# Mutating a nanobody against a phage thymidylate synthase

The target is a thymidylate synthase from a tailed phage of the class Caudoviricetes, and the sequence may cover just one domain.

Target sequence: MAHMVLEIDTTRAIAAQILRHRSFSFQEFSQRYADVSLMDFATTPDLRRQDTKNRQNSIPDLDSDLVFSYQEEIADLYAASESLYKRLLEDGVAKECAREILPLGTPSRLYMSGTIRSWIHYIDLRRANGTQKEHRDIALACADILREQLPNIYSACFDSPNP

Starting nanobody, our binder: EVQLQESGGGLVQAGGSLRLSCAASGSGFSDYSFGWYRQAPGKQREVVAVIFPGGARVYVDSVKGRFTISRDNAKNTVYLQMNSLKPEDTAVYYCNVKDLRRPDEEEWGKGTLVTVSS

A model of the two together, with the target as the first chain:
Amino acid sequence: MAHMVLEIDTTRAIAAQILRHRSFSFQEFSQRYADVSLMDFATTPDLRRQDTKNRQNSIPDLDSDLVFSYQEEIADLYAASESLYKRLLEDGVAKECAREILPLGTPSRLYMSGTIRSWIHYIDLRRANGTQKEHRDIALACADILREQLPNIYSACFDSPNP
Amino acid sequence: EVQLQESGGGLVQAGGSLRLSCAASGSGFSDYSFGWYRQAPGKQREVVAVIFPGGARVYVDSVKGRFTISRDNAKNTVYLQMNSLKPEDTAVYYCNVKDLRRPDEEEWGKGTLVTVSS
């Protein structure tokens, strides 16, 4: 009961941010790109406009036709990257060389283990507006899981009024 | 307004597999997060898996490596592929949709029963 373990399937980009949380134990799994179907790369990134007043923010107001067109191009790029990676490996190129062509949007799986205290601290930090949306969404899901499994602890830490 | 309908539950022997489906109605499917929850007899409902619009997924420890949540935006459907089923997985499985920033604003399906026999 003093520990919580979650599997998090995300991207290499977001996994790199999560792995900075040194109070946790992580097991990271490399995806086998020889077995990855195009369906596993069908999910393209959410495209958001650069906030010019705060460069760490993004605004979800791009034109929908523009977004759709670029997401199709990104899906094609991901498919081409996967195909090239497989061919490089088939021809005997070392994985450490071939992996350089894989996009940061490539799937990554983490097992993330920590004490409940560590999870409370992580959730409080990463649900805040200073965190990238895709990471913040994961932190919010972790919060929901904590609330469902340990509602009294969750309420004491997050729902308490300020006297 | 999103309405959810689960299907695919049934009786299966331990070690077997089932695929649950959750059909969602309404607009904006691709913008929502979805979850699978389960409730065993006499126990609290527990979260099993969550999937985000961008395809990231989170699973609880008890199902890691065995269950896969996925979504098909063209069909407005969320799936739970359940492999290597154990008797402990016996429960009513519920699909839900929510804005995770407002967890009290959520919609639930009716549930589908999964029974795993030894």
């Amino acid at each position: 009961m003093a520990h919580m373990v979650l599997e998090i399937d995300t991207t290499r980009a977001i996994a790199a941010q999560i792995l900075r949380h040194r109070s946790f134990s992580f097991q990271e799994f490399s995806q086998r790109y020889a077995d990855v179907s195009l369906m596993d790369f069908a999910t393209t990134p959410d495209l958001r406009r650069q906030d010019t007043k705060n460069r760490q923010n993004s605004i979800p107001d791009l034109d929908s036709d523009l977004v759709f067109s670029y997401q199709e191009e990104i899906a094609d790029l991901y498919a081409a990257s996967e195909s090239l990676y497989k061919r490089l490996l088939e021809d005997g190129v070392a994985k450490e060389c071939a992996r350089e062509i894989l996009p940061l949007g490539t799937p990554s799986r983490l097992y993330m283990s920590g004490t409940i205290r560590s999870w409370i601290h992580y959730i409080d930090l990463r649900r805040a507006n200073g965190t990238q949306k895709e990471h913040r969404d994961i932190a919010l899901a972790c919060a929901d899981i904590l609330r469902e499994q340990l509602p009294n602890i969750y309420s004491a830490c997050f729902d308490s009024p300020n006297p | 307004e999103v309405q959810l309908q689960e299907s695919g539950g049934g009786l299966v022997q331990a070690g077997g597999s089932l695929r649950l489906s959750c059909a969602a109605s309404g607009s904006g499917f691709s913008d929502y997060s979805f979850g699978w929850y389960r409730q065993a007899p006499g126990k609290q409902r527990e979260v099993v898996a969550v999937i985000f619009p961008g395809g990231a997924r989170v699973y609880v420890d008890s199902v890691k490596g065995r269950f896969t949540i996925s979504r098909d935006n063209a069909k407005n459907t969320v799936y739970l592929q359940m492999n290597s089923l154990k008797p402990e997985d016996t429960a009513v499985y519920y699909c839900n949709v929510k804005d995770l920033r407002r967890p009290d604003e959520e919609e639930w399906g009716k549930g589908t029963l999964v029974t795993v026999s030894s």

The site on the target combines a strand, V5 to T10, with a helical surface running from K133 to Q149. Residues are numbered sequentially along each chain, without an antibody numbering scheme. Every structure and every change in binding here is computed, not measured.

Each trial mutates the baseline, meaning the best design so far, and is compared with it.

## Trial 1: F to Y at position 34

Q: Binder F34, in CDR1, has no steady target contact. Does changing it to Y hurt predicted binding?

A: No, predicted binding is essentially unchanged, and the baseline stays. Y34 also makes no steady contact, so its hydroxyl probably has nothing to offer the target.

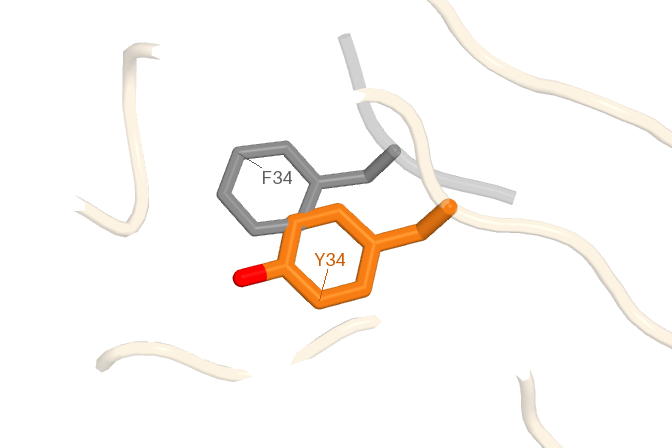
F to Y at position 34, with the old side chain gray and the new one orange; target residues, blue in these close-ups, are too distant to appear. Each close-up shows one of several predicted models, with close polar atoms joined by dashes; a bond that most other predictions lack is treated as absent in the text.

## Trial 2: F to Y at position 52, Y to W at position 59

Q: In CDR2, binder F52 rests on target D137, I138 and A141. Binder Y59 lies against target E7, and their backbones share a hydrogen bond. Do Y52 and W59 strengthen predicted binding?

A: No, it gets far weaker, and both are dropped. No reliable bound structure emerges. Both side chains grow, so crowding is possible, but neither can be singled out.

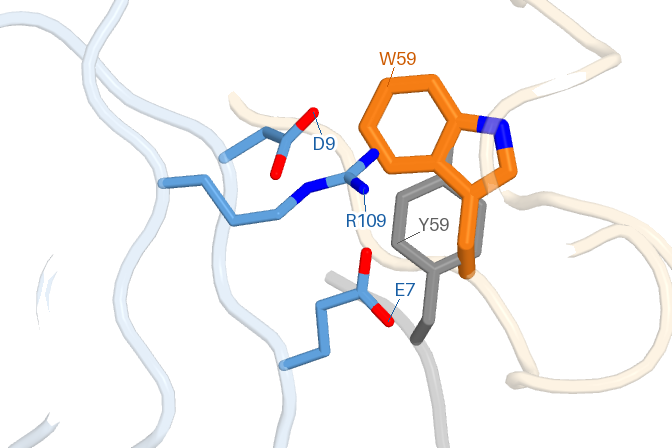
Y to W at position 59, with target E7, D9 and R109.

## Trial 3: P to I at position 53, Y to F at position 59

Q: Binder P53 has no steady contact, while Y59 pairs with target E7. Would ordering I53 with F59 give us a better predicted binder?

A: No, a far worse one, which cannot be placed confidently on the target. Losing the proline may loosen CDR2, though the mutations are not separated. We keep neither.

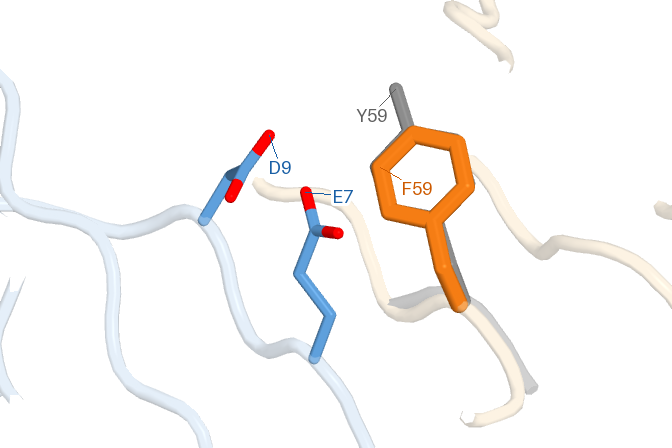
Y to F at position 59, with target E7 and D9.

## Trial 4: E to Q at position 106

Q: Binder E106, in CDR3, makes no lasting contact. Is Q here favourable or unfavourable for predicted binding?

A: Favourable, and Q106 joins the baseline. It makes no lasting contact either, so contacts do not explain the gain. Shedding a negative charge might suit this acidic site.

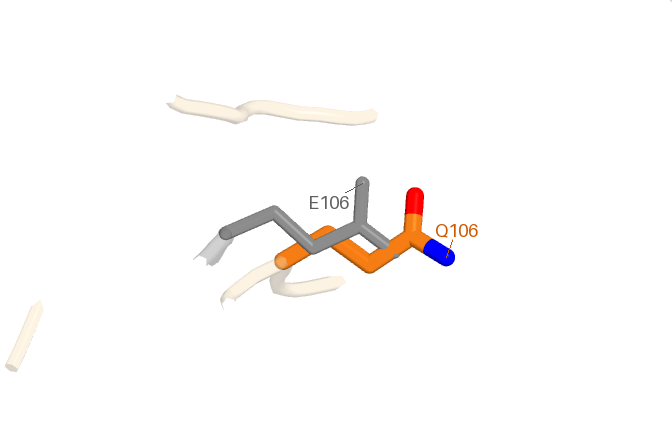
E to Q at position 106, with no target residue near enough to draw.

## Trial 5: A to I at position 56, L to I at position 100

Q: Binder A56 grazes target D9 and I138, and binder L100 sits on target L140 and A141. Does isoleucine at both positions hurt predicted binding?

A: Yes, severely, and both are discarded. The model finds no convincing complex. Isoleucine branches close to the backbone and could fit awkwardly at either position.

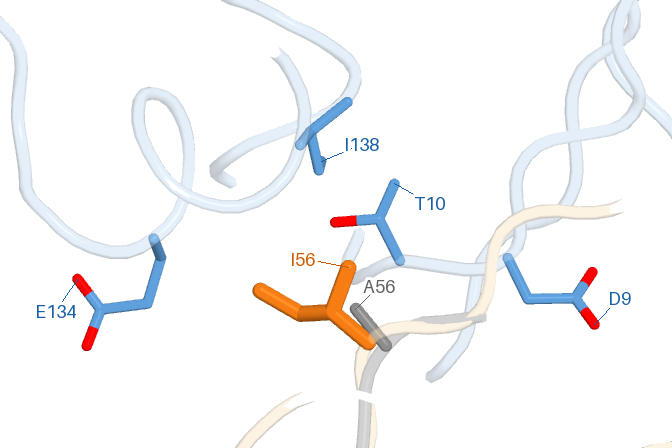
A to I at position 56, with target D9, T10, E134 and I138.

## Trial 6: D to I at position 31, Y to I at position 59

Q: Binder D31 has no steady contact, and Y59 pairs with target E7. Does isoleucine at both strengthen predicted binding?

A: Yes, and both enter the baseline. I31 has no steady contact, while I59 keeps the packing and backbone bond with E7, so that pairing needs no aromatic ring. Binder Y37 gains a hydrogen bond to target E148, although binder R57 approaches the similarly charged target R109. Either isoleucine's liking for strands or the loss of another acid could explain the gain.

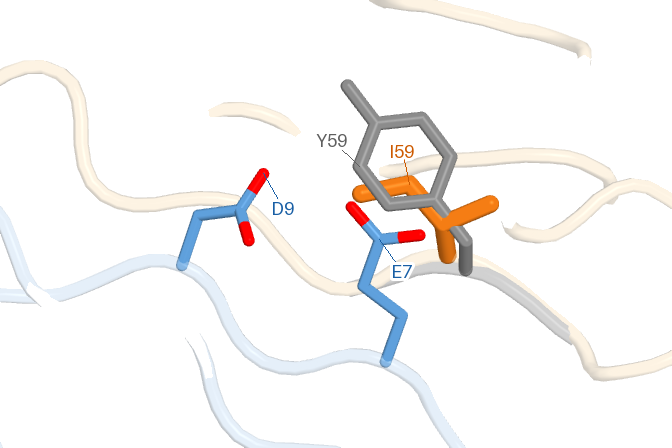
Y to I at position 59, with target E7 and D9.

## Trial 7: I to P at position 59

Q: Binder I59 holds the backbone bond to target E7. Would ordering P here give us a better predicted binder?

A: No, a far worse one, with no trustworthy placement, so I59 stays. Proline lacks a backbone amide hydrogen and distorts strands, which probably breaks the pairing.

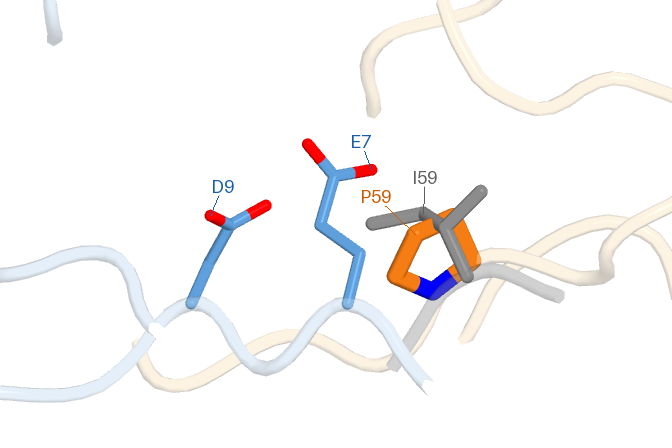
I to P at position 59, with target E7 and D9.

## Trial 8: G to P at position 54, I to W at position 59

Q: Binder G54 brushes target T43, and I59 pairs with target E7. Are P54 and W59 together favourable or unfavourable for predicted binding?

A: Strongly unfavourable, and neither is kept. The bound arrangement becomes uncertain. W59 has now appeared in two poor variants, but never alone, and proline may forbid a turn that glycine allows.

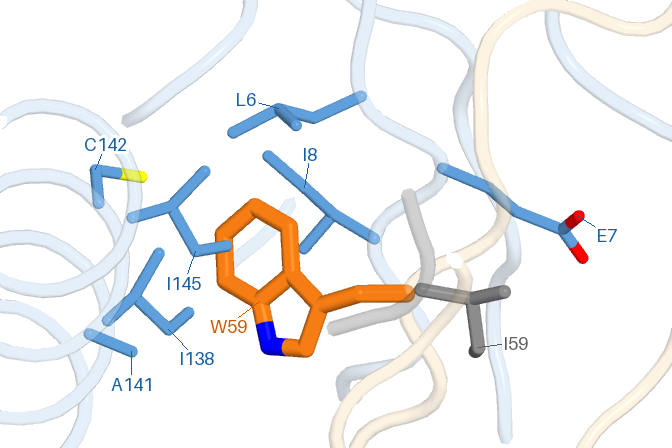
I to W at position 59, with target residues including L6, E7, I8 and I145.

## Trial 9: F to S at position 52, L to F at position 100

Q: Binder F52 covers target D137, I138 and A141, while L100 now contacts D137 and L140. Do S52 and F100 hurt predicted binding?

A: No, they help, and both join the baseline. S52 only skims D137, while F100 covers D137, L140 and A141. Binder V50, A56 and V58 gain packing on target I145, I138 and A141 respectively, though the Y37–E148 bond and A56's contact with target T10 disappear. A smaller residue at 52 may let CDR2 settle closer to the helix, but this trial cannot divide the credit.

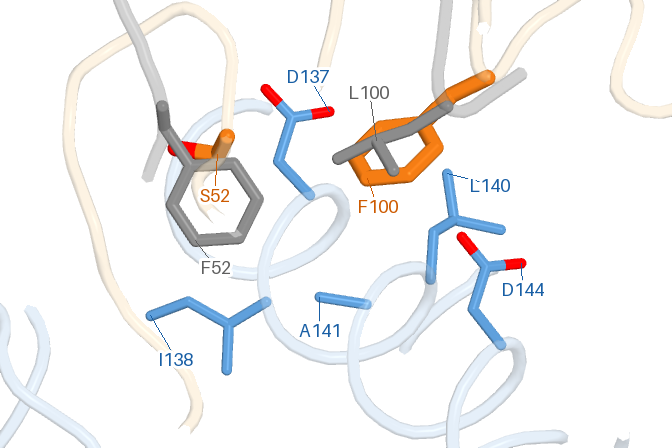
L to F at position 100 and F to S at position 52, with target D137, I138, L140, A141 and D144.

## Trial 10: I to V at position 59, F to Y at position 100

Q: Binder I59 pairs with target E7, and F100 covers target D137, L140 and A141. Do V59 and Y100 strengthen predicted binding?

A: No, it gets weaker, and the baseline stands. V59 preserves the E7 contacts. Y100 keeps L140 and hydrogen-bonds to target D144, but leaves D137 and A141. The new bond may not repay the lost packing, although V59 could contribute.

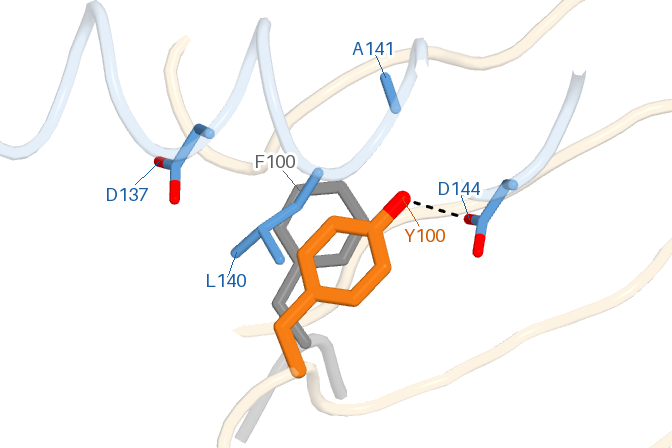
F to Y at position 100, with target D137, L140, A141 and D144.

## Trial 11: F to L at position 100

Q: Binder F100 lies on target D137, L140 and A141. Would ordering a return to L give us a better predicted binder?

A: No, an equivalent one, so F100 stays. Leucine covers the same residues, making the ring look dispensable. This points to S52 as the likelier source of the gain in trial 9.

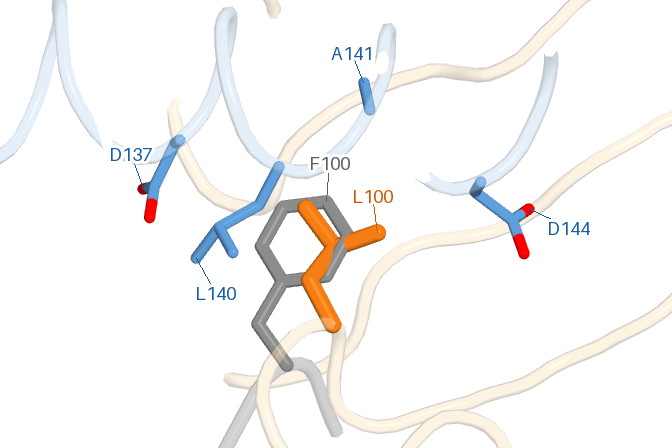
F to L at position 100, with target D137, L140, A141 and D144.

## Trial 12: K to S at position 98

Q: Binder K98 leans on target D144 and forms a salt bridge with it, but also sits near the positive target R147. Is S here favourable or unfavourable for predicted binding?

A: Neither; it looks neutral, and K98 stays. S98 hardly reaches D144, while binder P53 gains contact with target D137. The lost attraction may be offset by relief from R147's repulsion.

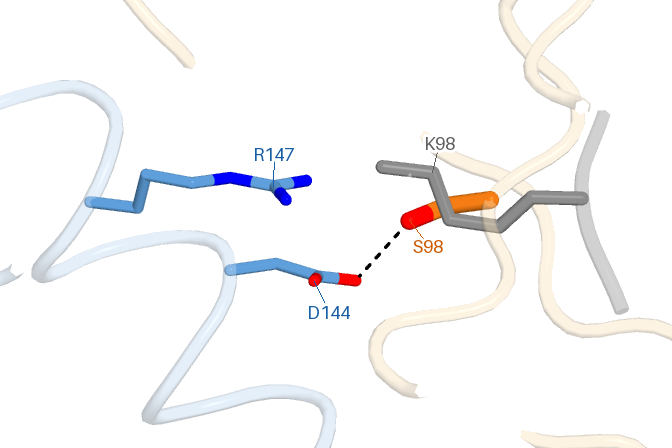
K to S at position 98, with target D144 and R147.

## Trial 13: V to A at position 58, F to Y at position 100

Q: Binder V58 nestles among target L6, A141, C142 and I145, and F100 covers D137, L140 and A141. Do A58 and Y100 hurt predicted binding?

A: Yes, greatly, and both are dropped. A58 makes only glancing contacts, and Y100 rests on L140 and D144. The drop exceeds that in trial 10, which also had Y100, suggesting that alanine underfills a hydrophobic pocket.

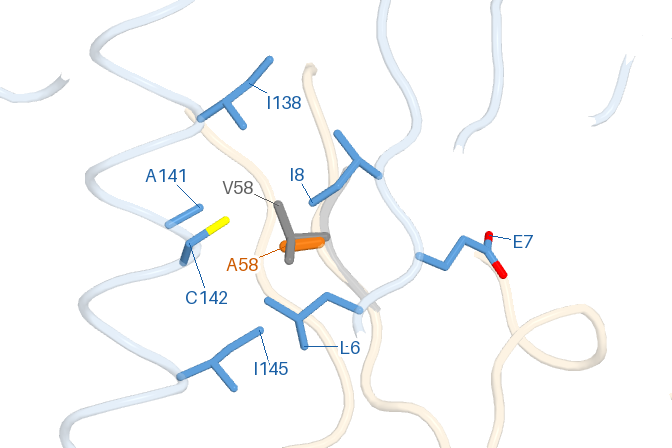
V to A at position 58, with target residues including L6, A141, C142 and I145.

## Trial 14: K to Q at position 98

Q: Binder K98 bridges to target D144, close to R147. Does Q here strengthen predicted binding?

A: No, it stays about the same, and we retain K98. Q98 touches and hydrogen-bonds to D144. As with serine, the positive charge seems optional.

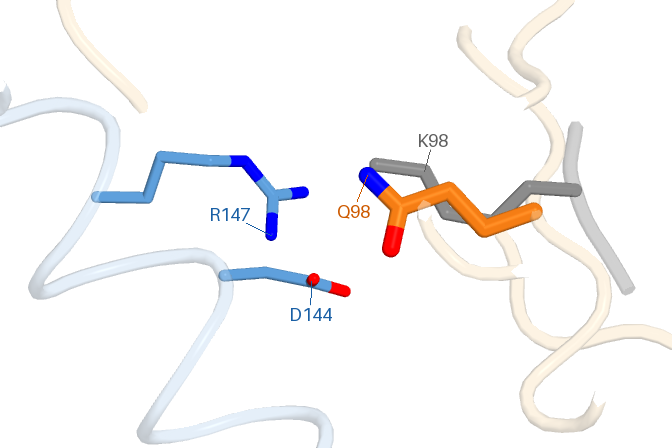
K to Q at position 98, with target D144 and R147.

## Trial 15: P to H at position 53

Q: Binder P53 lightly touches target K133 and D137. Would ordering H here give us a better predicted binder?

A: No, a worse one, so P53 stays. H53 just grazes D137. Some contacts appear elsewhere, including the Y37–E148 bond, but binder R57 loses its salt bridge to target D9, and K98 its packing on D144. Proline may help by holding CDR2 in shape, which would also fit trial 3.

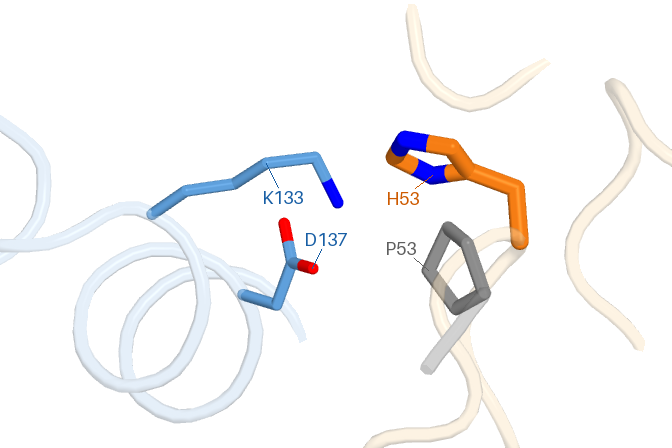
P to H at position 53, with target K133 and D137.

## Trial 16: V to G at position 58

Q: Binder V58 sits among target L6, A141, C142 and I145. Is G here favourable or unfavourable for predicted binding?

A: Strongly unfavourable, and V58 stays. No dependable complex is predicted. Glycine presumably empties the pocket and loosens the strand, in line with the alanine variant.

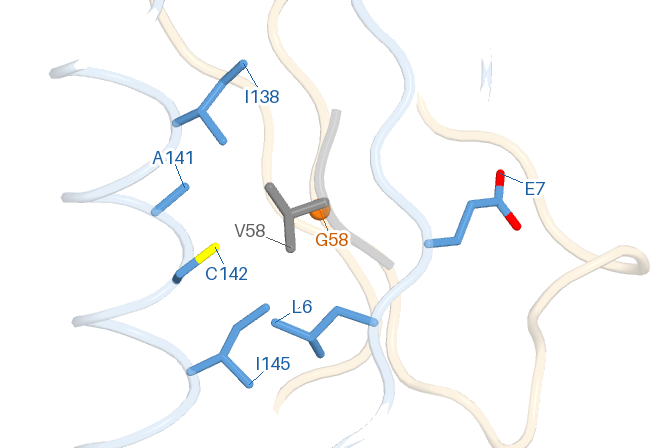
V to G at position 58, laid onto the earlier design's pose, with target residues including L6, A141, C142 and I145.

## What this target wants from a binder

The best design comes from trial 9 and carries I31, S52, I59, F100 and Q106. It is predicted to bind far better than the start, with a confidently modelled interface.

Final sequence: EVQLQESGGGLVQAGGSLRLSCAASGSGFSIYSFGWYRQAPGKQREVVAVISPGGARVIVDSVKGRFTISRDNAKNTVYLQMNSLKPEDTAVYYCNVKDFRRPDEQEWGKGTLVTVSS

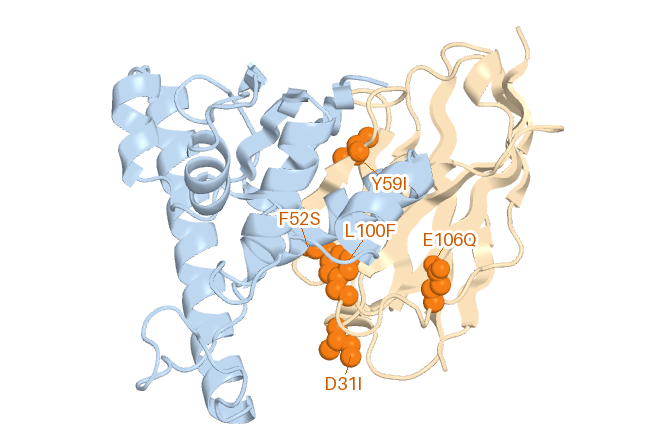
The final complex, with the target pale blue, the binder pale orange and the side chains that differ from the start as orange spheres.

The predictions favour a binder that pairs with the target's strand while laying hydrophobic side chains on its helix. Binder R57 and I59 make backbone bonds to target D9 and E7. Position 59 accommodates isoleucine or tyrosine, but not proline. V58 fills the space between strand and helix, and shrinking it looks costly. Binder V47, V50 and V60 gather around target I145, and binder R45 forms a salt bridge with target E148, though these positions are untested.

At binder position 100, phenylalanine and leucine serve about equally, while both tyrosine variants fare worse. The predictions also lean toward a small residue at 52, proline at 53 and glutamine over glutamate at 106. Position 98 accepts lysine, glutamine or serine. Above all, they argue against breaking the strand pairing or emptying the pocket around V58.